The target was a TetR family transcriptional regulator from the Terrabacteria group.

Target sequence: MAEVDTTAQPRERILRAATELLAEGGREAVSTRAVSAAAGVQAQTIYRHFGDMQGLLDEVARQGYAAYLAAKRAQDEGGDPVAQLRRGWDMHVSFGLANPALYRLLYTEPRPGQQFAVAGEAHQVLLRLVERAAEAGRLRTGVEAAAAAIHSSGMGVTLTLIAAQADGRLAHYEGLSDTVREAVLASVLVPGDDAAGPDPQVHRAAVHAVALKTLMRDGVRSLTSGERTLLGEWLDRIAAEDGRADGAAGRRPAT

Starting minibinder: MSFFDDDDDDSEKLKKIIEEVEAALEKSPNPFARSTFPIFLKNNKDMSPKSLIKALKAFLKVVKS

Folding the sequences together gives this model.
């Protein structure tokens, strides 16, 4: 027997009801009628606490994602930033599989202009981890490019596995997340002790250019703003030399 | 002052904070916090005890808010 917990405050009952409806039937199941029935409240109580159904969904997402954000922010002080990137990836995929309706709400339904602030916060966590990898000399691409590659690939894997789970075919994709995670990390991280490119010095210079740019992100007092802009452009060009195919256009040099 | 009692003390602190989180999750209206906790533990099992305790305290604050 499903029991309404009338000892909880109405706001909490409404949030729980909306969360359960979202989990069972997706966004379309979260209607005023369904929520009011499940929470044991009148519709006007929902509107008083949340404004409208979108406001209710915003709060469901905020509360649902806040615990996940706290978990993603967990830092192992002095730990390997690449290990933390792997943990963050695995948590992202696991979160989506455990909460497919919330994941779709957060990652596939936002409209232009970003609908959920908490997704932006998660991106900042990723950016900080990638920055730490760059500062440690572990990154061979720019920080923003690496974060975009990791995020887009992680989202693609997660959505693929969510769809497979809905079809009862999740076992068909065993190992997909590990495979894609390692492929993406290999594309943005310095390989072991060796350079993969045709010129080890070009590779080493690229690694140092990325690290220097990252370490100096807050500015350099001895440089003007114009000089910092130009230095940043030069460091980007140096980093782009690594892995560039012969004849491929990179960023055009200034003349 | 002995500093190596920290390892045994950290293990006891870790057990206590996990129990606190589990108790808070039983009372929480937020099922996403309940689904997140096992994910957090699984993915951070290799974290140092001190760092894990700090992270669990932050998690607990969110669960109770």
């Amino acid at each position: 027997m499903a029991e309404v917990d009338t000892t909880a405050q109405p706001r909490e009952r409404i949030l729980r009801a909306a969360t359960e409806l979202l989990a069972e039937g997706g966004r379309e199941a979260v209607s005023t009628r369904a929520v009011s029935a499940a929470a044991g409240v009148q519709a006007q109580t929902i509107y008083r606490h949340f404004g409208d159904m979108q406001g209710l969904l915003d709060e469901v997402a905020r509360q649902g994602y806040a615990a996940y954000l706290a978990a993603k922010r967990a830092q192992d002080e002095g730990g390997d930033p690449v290990a933390q990137l792997r943990r963050g990836w695995d948590m992202h995929v696991s979160f989506g599989l455990a909460n497919p309706a919330l994941y779709r709400l957060l990652y596939t339904e936002p409209r232009p202009g970003q609908q959920f602030a908490v997704a932006g916060e998660a991106h900042q966590v990723l950016l900080r981890l990638v920055e730490r990898a760059a500062e440690a000399g572990r990154l061979r691409t720019g920080v923003e490019a690496a974060a975009a590659a990791i995020h887009s690939s992680g989202m693609g894997v997660t959505l693929t596995l969510i769809a497979a789970q809905a079809d009862g075919r999740l076992a068909h994709y065993e190992g997909l997340s590990d495979t894609v995670r390692e492929a993406v990390l290999a594309s943005v991280l310095v390989p072991g002790d060796d350079a993969a490119g045709p010129d080890p010095q070009v590779h080493r210079a690229a690694v140092h250019a990325v690290a220097l740019k990252t370490l100096m992100r807050d500015g350099v007092r001895s440089l003007t703003s114009g000089e910092r802009t130009l230095l940043g452009e030069w460091l980007d060009r140096i980093a782009a030399e690594d892995g560039r195919a012969d004849g491929a256009a990179g960023r055009r040099p200034a003349t | 002052m002995s500093f190596f009692d920290d390892d045994d003390d950290d293990s006891e602190k870790l057990k206590k904070i996990i129990e606190e989180v589990e108790a808070a999750l039983e009372k929480s209206p937020n099922p996403f916090a309940r689904s997140t906790f096992p994910i957090f533990l699984k993915n951070n099992k290799d974290m140092s005890p001190k760092s894990l305790i700090k992270a669990l305290k932050a998690f607990l604050k969110v669960v109770k808010s």

All structures and outcomes were inferred from a model's predictions, not measured.

The first round paired M47Q, in a binder loop, with S51Q, in its third helix, and the modelled interface deteriorated. M47 had rested against the target's A74, Q75 and D76, while S51 had hydrogen-bonded to D76 and the backbone of E77. Both glutamines made only glancing contact, and the binder's S48 also lost its bonds to D76. Either edit could have loosened this patch. The starting design remained the current lead.

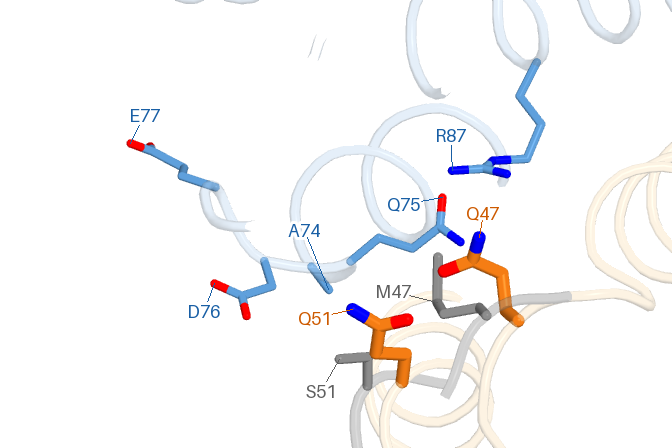
M47Q and S51Q near target residues A74 to E77 and R87, with old side chains gray, new ones orange and the target's residues blue. In every panel, a dashed line is a polar contact in that particular model; the text follows the consensus of the predictions, so the two can differ.

T36A, in the binder's second helix, was predicted to be harmful. Threonine had touched both A67 and Y68 on the target, whereas alanine reached only Y68. The smaller side chain probably left this nonpolar spot underfilled.

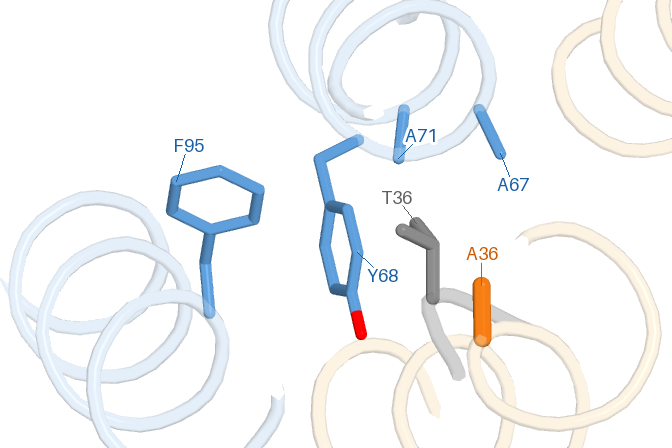
T36A beside the target's A67, Y68, A71 and F95.

Combining I39S in the second helix with F59N in the third gave a design expected to be a weaker binder. I39 had lain against the target's M91 and S94, but serine only grazed S94. N59 kept the target's A67 and lost A71. Both edits traded a hydrophobic side chain for a smaller polar one, and new hydrogen bonds elsewhere apparently did not repay the lost packing.

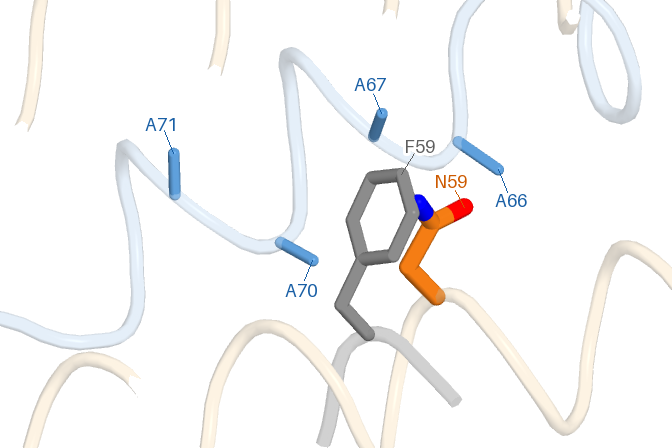
F59N facing the target's A66, A67, A70 and A71.

T36D and V62I together were inferior by the score. Aspartate made only loose contacts where threonine had fitted against the target's A67 and Y68, and the binder's S35 lost its hydrogen bond to target N99. In the third helix, I62 held the target's A66 but not A67. Burying a charge is costly, which made aspartate a plausible cause, though neither edit was tested alone.

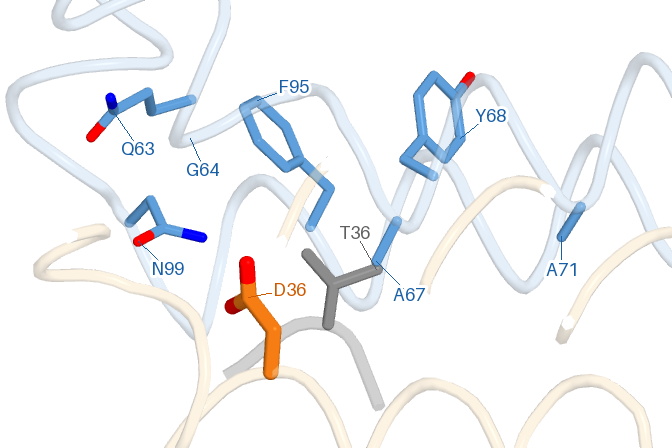
T36D among the target's Q63, G64, A67, Y68 and N99.

With V62M, the design was less likely to bind, by the model. Valine had spanned the target's A66 and A67, while methionine met only A66. A compact side chain seemed to suit this alanine surface better than either larger replacement.

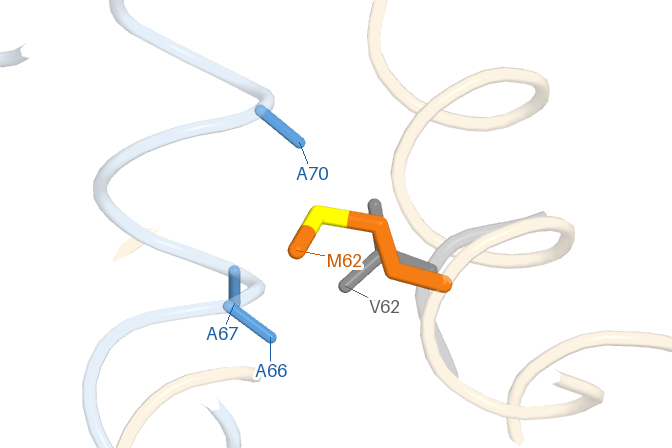
V62M opposite the target's A66, A67 and A70.

The next round joined N43L, in the second helix, to K54H, in the third, and was predicted to be harmful. Leucine preserved asparagine's contacts with the target's D90 and M91. Histidine, shorter than lysine and mostly uncharged, gave up the salt bridge to target E77 and found no stable partner. That was the most visible loss, but leucine may have contributed.

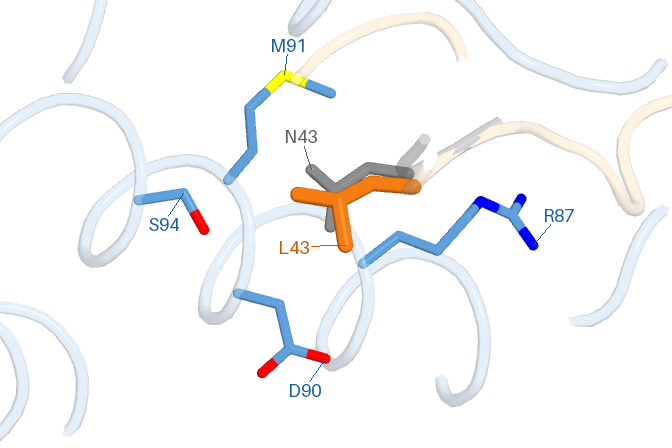
N43L near the target's R87, D90, M91 and S94.

After F32I, early in the second helix, the modelled interface deteriorated. Isoleucine touched the same target residues as phenylalanine: T19, G64, N99 and L102. However, the binder's N30, T36 and I39 lost contacts, suggesting that the larger ring helped seat the helix as a whole.

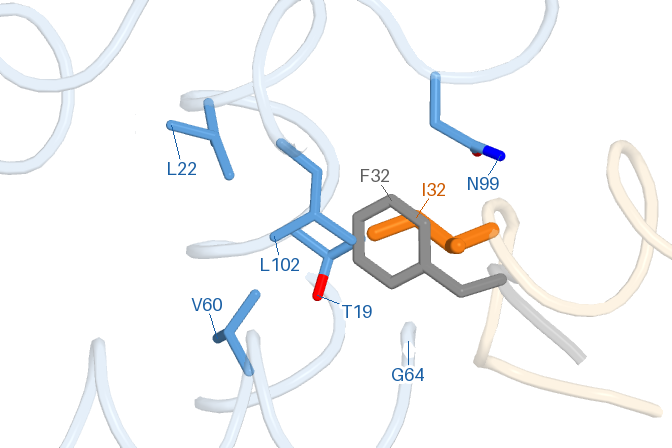
F32I surrounded by the target's T19, G64, N99 and L102.

P29G, in the loop before the second helix, came with N43H, and the modelled interface improved. Glycine gave up proline's contact with the target's R16 and merely brushed E20. Histidine stayed against the target's D90 and M91 and added a hydrogen bond to S94, while the binder's F32 reached target L22. A ring that could both pack and hydrogen-bond may have helped, as may a more flexible loop. Both edits entered the current lead.

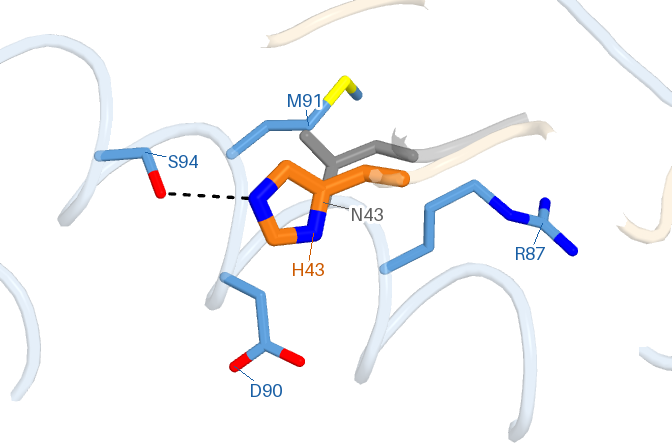
N43H near the target's R87, D90, M91 and S94.

G29E left the modelled interface about as good as before and was not kept. Unlike glycine, glutamate leaned on the target's R16 and formed a salt bridge with it. Exposed charge pairs compete with water, which may explain why an attractive contact brought no clear gain.

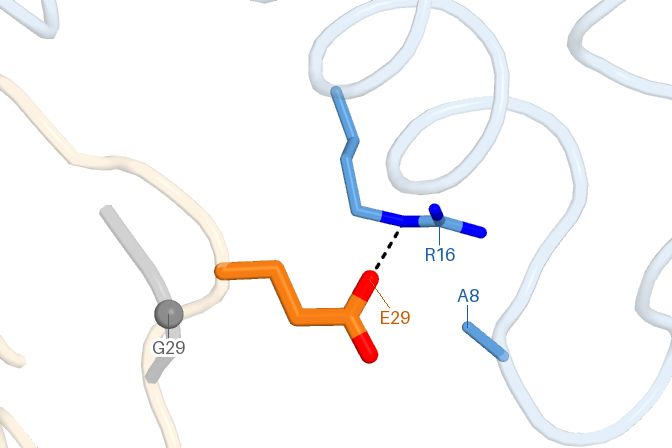
G29E with the target's A8 and R16.

T36N was expected to make a much weaker binder. Asparagine hydrogen-bonded to the target's N99 and the backbone of G64, but abandoned threonine's packing against A67 and Y68. Taken with the alanine and aspartate variants, this suggested that a snug fit, helped by threonine's methyl group, mattered more here than extra polar bonds.

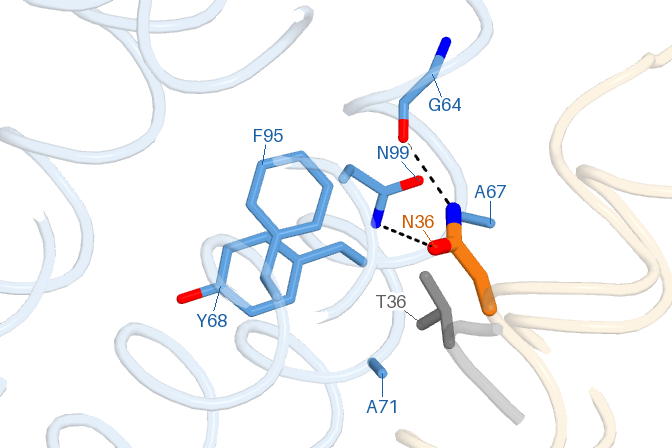
T36N among the target's G64, A67, Y68 and N99.

The loop edit N44E, made alongside V62M, proved inferior by the score. Binder residue 44 shifted from touching the target's R87 to hydrogen-bonding with Q75, and M62 again lost target A67. Since V62M alone had been unfavorable earlier, it was the likelier cause, leaving the effect of N44E unresolved.

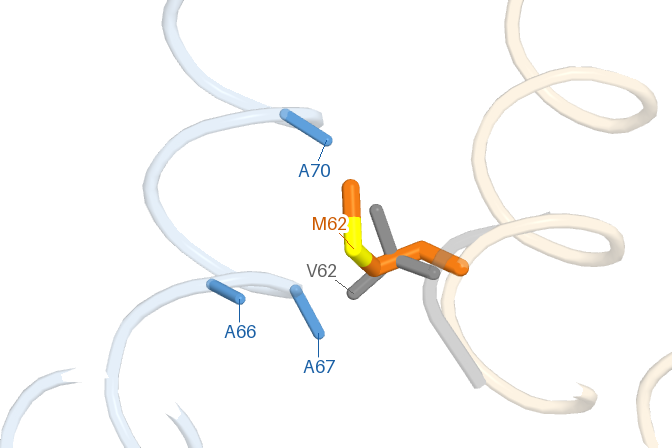
V62M beside the target's A66, A67 and A70.

H43K made the design less likely to bind, by the model. Lysine still lay against the target's D90 and M91, but lost the hydrogen bond to S94 and formed no salt bridge with D90. Its flexible chain perhaps fitted this surface less well than a flat ring.

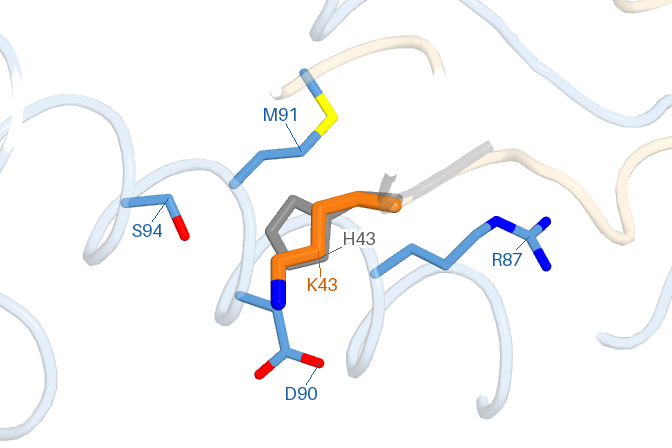
H43K facing the target's R87, D90, M91 and S94.

Two edits in the third helix, P49N and A55G, were together predicted to be helpful and joined the current lead. Binder residue 49 had no lasting contact with the target before or after, and glycine only skimmed the target's A74, where alanine had rested. The contacts did not explain the gain.

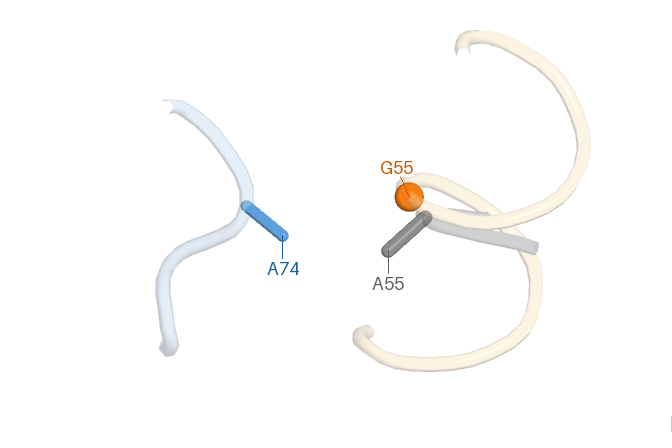
A55G opposite the target's A74.

A33E, in the second helix, was superior by the score and was carried forward. Alanine had scarcely reached the target's A67, whereas glutamate settled against it. No salt bridge appeared, so the benefit may have come from the longer side chain, whose carbons can pack while its charged tip stays in water.

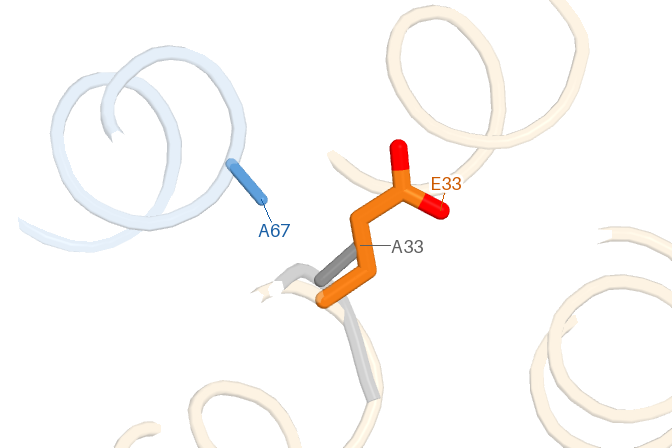
A33E next to the target's A67.

F40Y, in the second helix, and F59M were together predicted to be harmless, but offered no clear gain and were set aside. Tyrosine kept the target's A71 and lost A74, while methionine exchanged phenylalanine's contact with target A67 for faint ones with A67, A70 and A71. New contacts, including the binder's A58 against target A70, may have compensated.

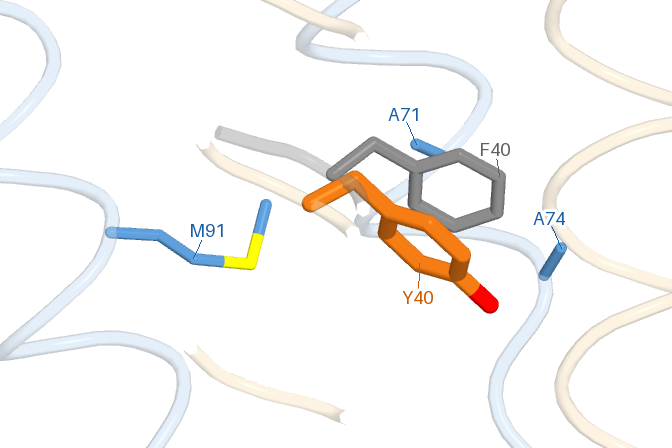
F40Y near the target's A71, A74 and M91.

H43F came out about level by the score, so histidine stayed. Phenylalanine covered the target's D90, M91 and S94 without histidine's hydrogen bond, and the binder's N44 regained a bond to target R87. Read beside the lysine result, this suggested that a ring mattered more than the bond to S94.

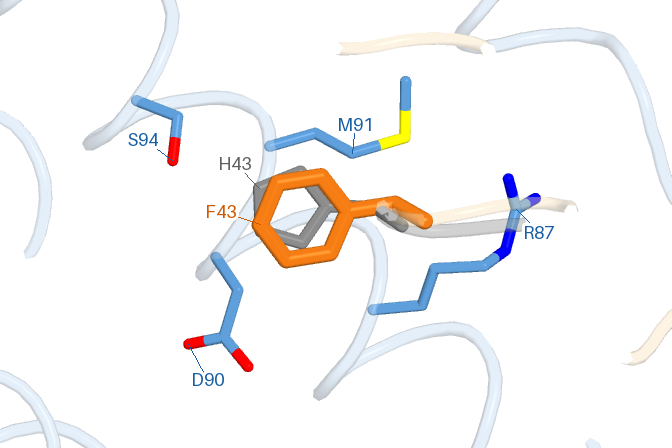
H43F beside the target's R87, D90, M91 and S94.

With M47Q and F59M, the design was about as likely to bind, by the model, and neither edit was kept. Q47 left the target's A74, Q75 and D76 for R87, while M59 had only a light touch on target A67 and A71. This tolerance hinted that S51Q had been the costlier edit in the first round, although the surrounding sequence differed.

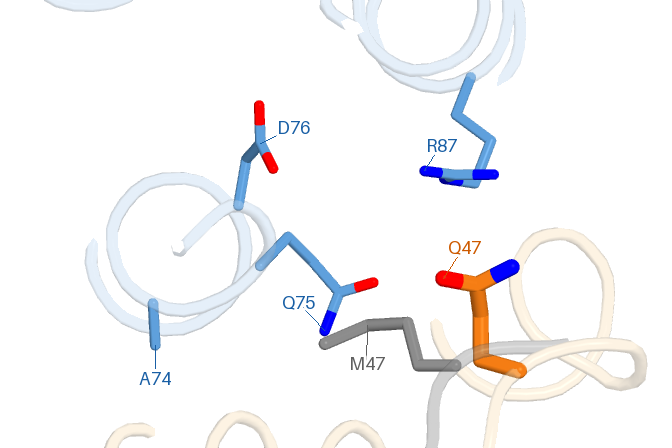
M47Q with the target's A74, Q75, D76 and R87.

F59M on its own was predicted to be neutral, leaving the current lead unchanged. Methionine lay against the target's A70 and A71 in place of A67. This alanine-rich stretch apparently accepted either hydrophobic side chain.

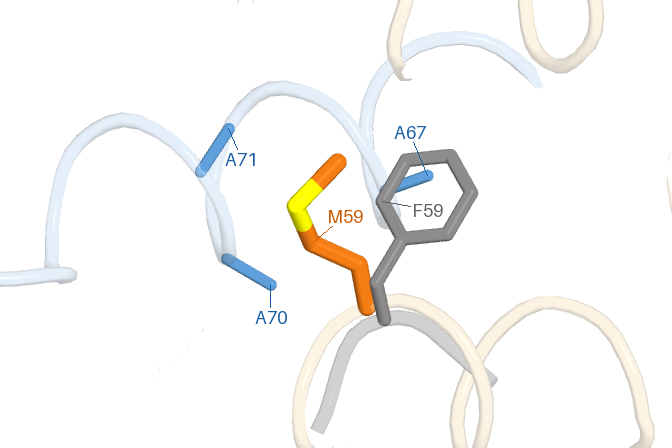
F59M facing the target's A67, A70 and A71.

The best design carried P29G, A33E, N43H, P49N and A55G. It was far superior to the start by the score, and its interface was predicted with confidence.

Final sequence: MSFFDDDDDDSEKLKKIIEEVEAALEKSGNPFERSTFPIFLKHNKDMSNKSLIKGLKAFLKVVKS

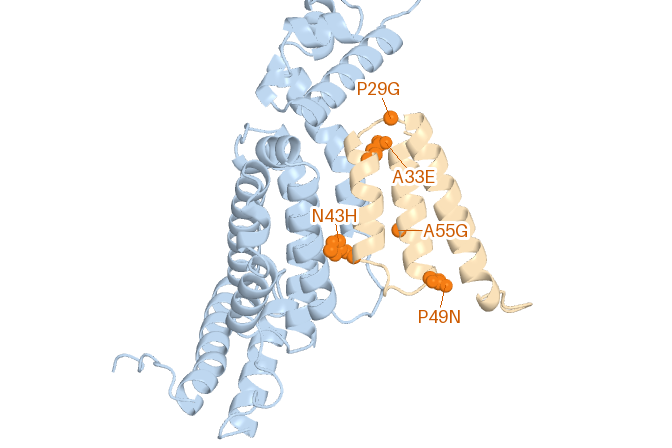
The final complex, with the target pale blue, the binder pale orange and side chains changed from the start as orange spheres.

The predictions favored a binder whose second helix laid mostly nonpolar side chains along the target. That meant an aromatic F32 among the target's T19, L22, G64 and L102, a compact T36 against its A67 and Y68, and hydrophobic bulk at I39 and F40, facing its M91 and A71. A ring, histidine or phenylalanine, suited binder position 43, and glutamate suited position 33. On the third helix, position 59 accepted phenylalanine or methionine, while position 62 did best with valine. The best design also retained polar links from the binder's S35 to target N99, S48 and S51 to target D76, and K54 to target E77.

The predictions disfavored alanine or asparagine at binder position 36, isoleucine at 32, lysine at 43 and methionine at 62. They also went against paired edits that put a charge at 36, made 39 and 59 polar, or broke the links to the target's D76 and E77. An added hydrogen bond or salt bridge did not ensure a predicted gain, least of all when it displaced close packing.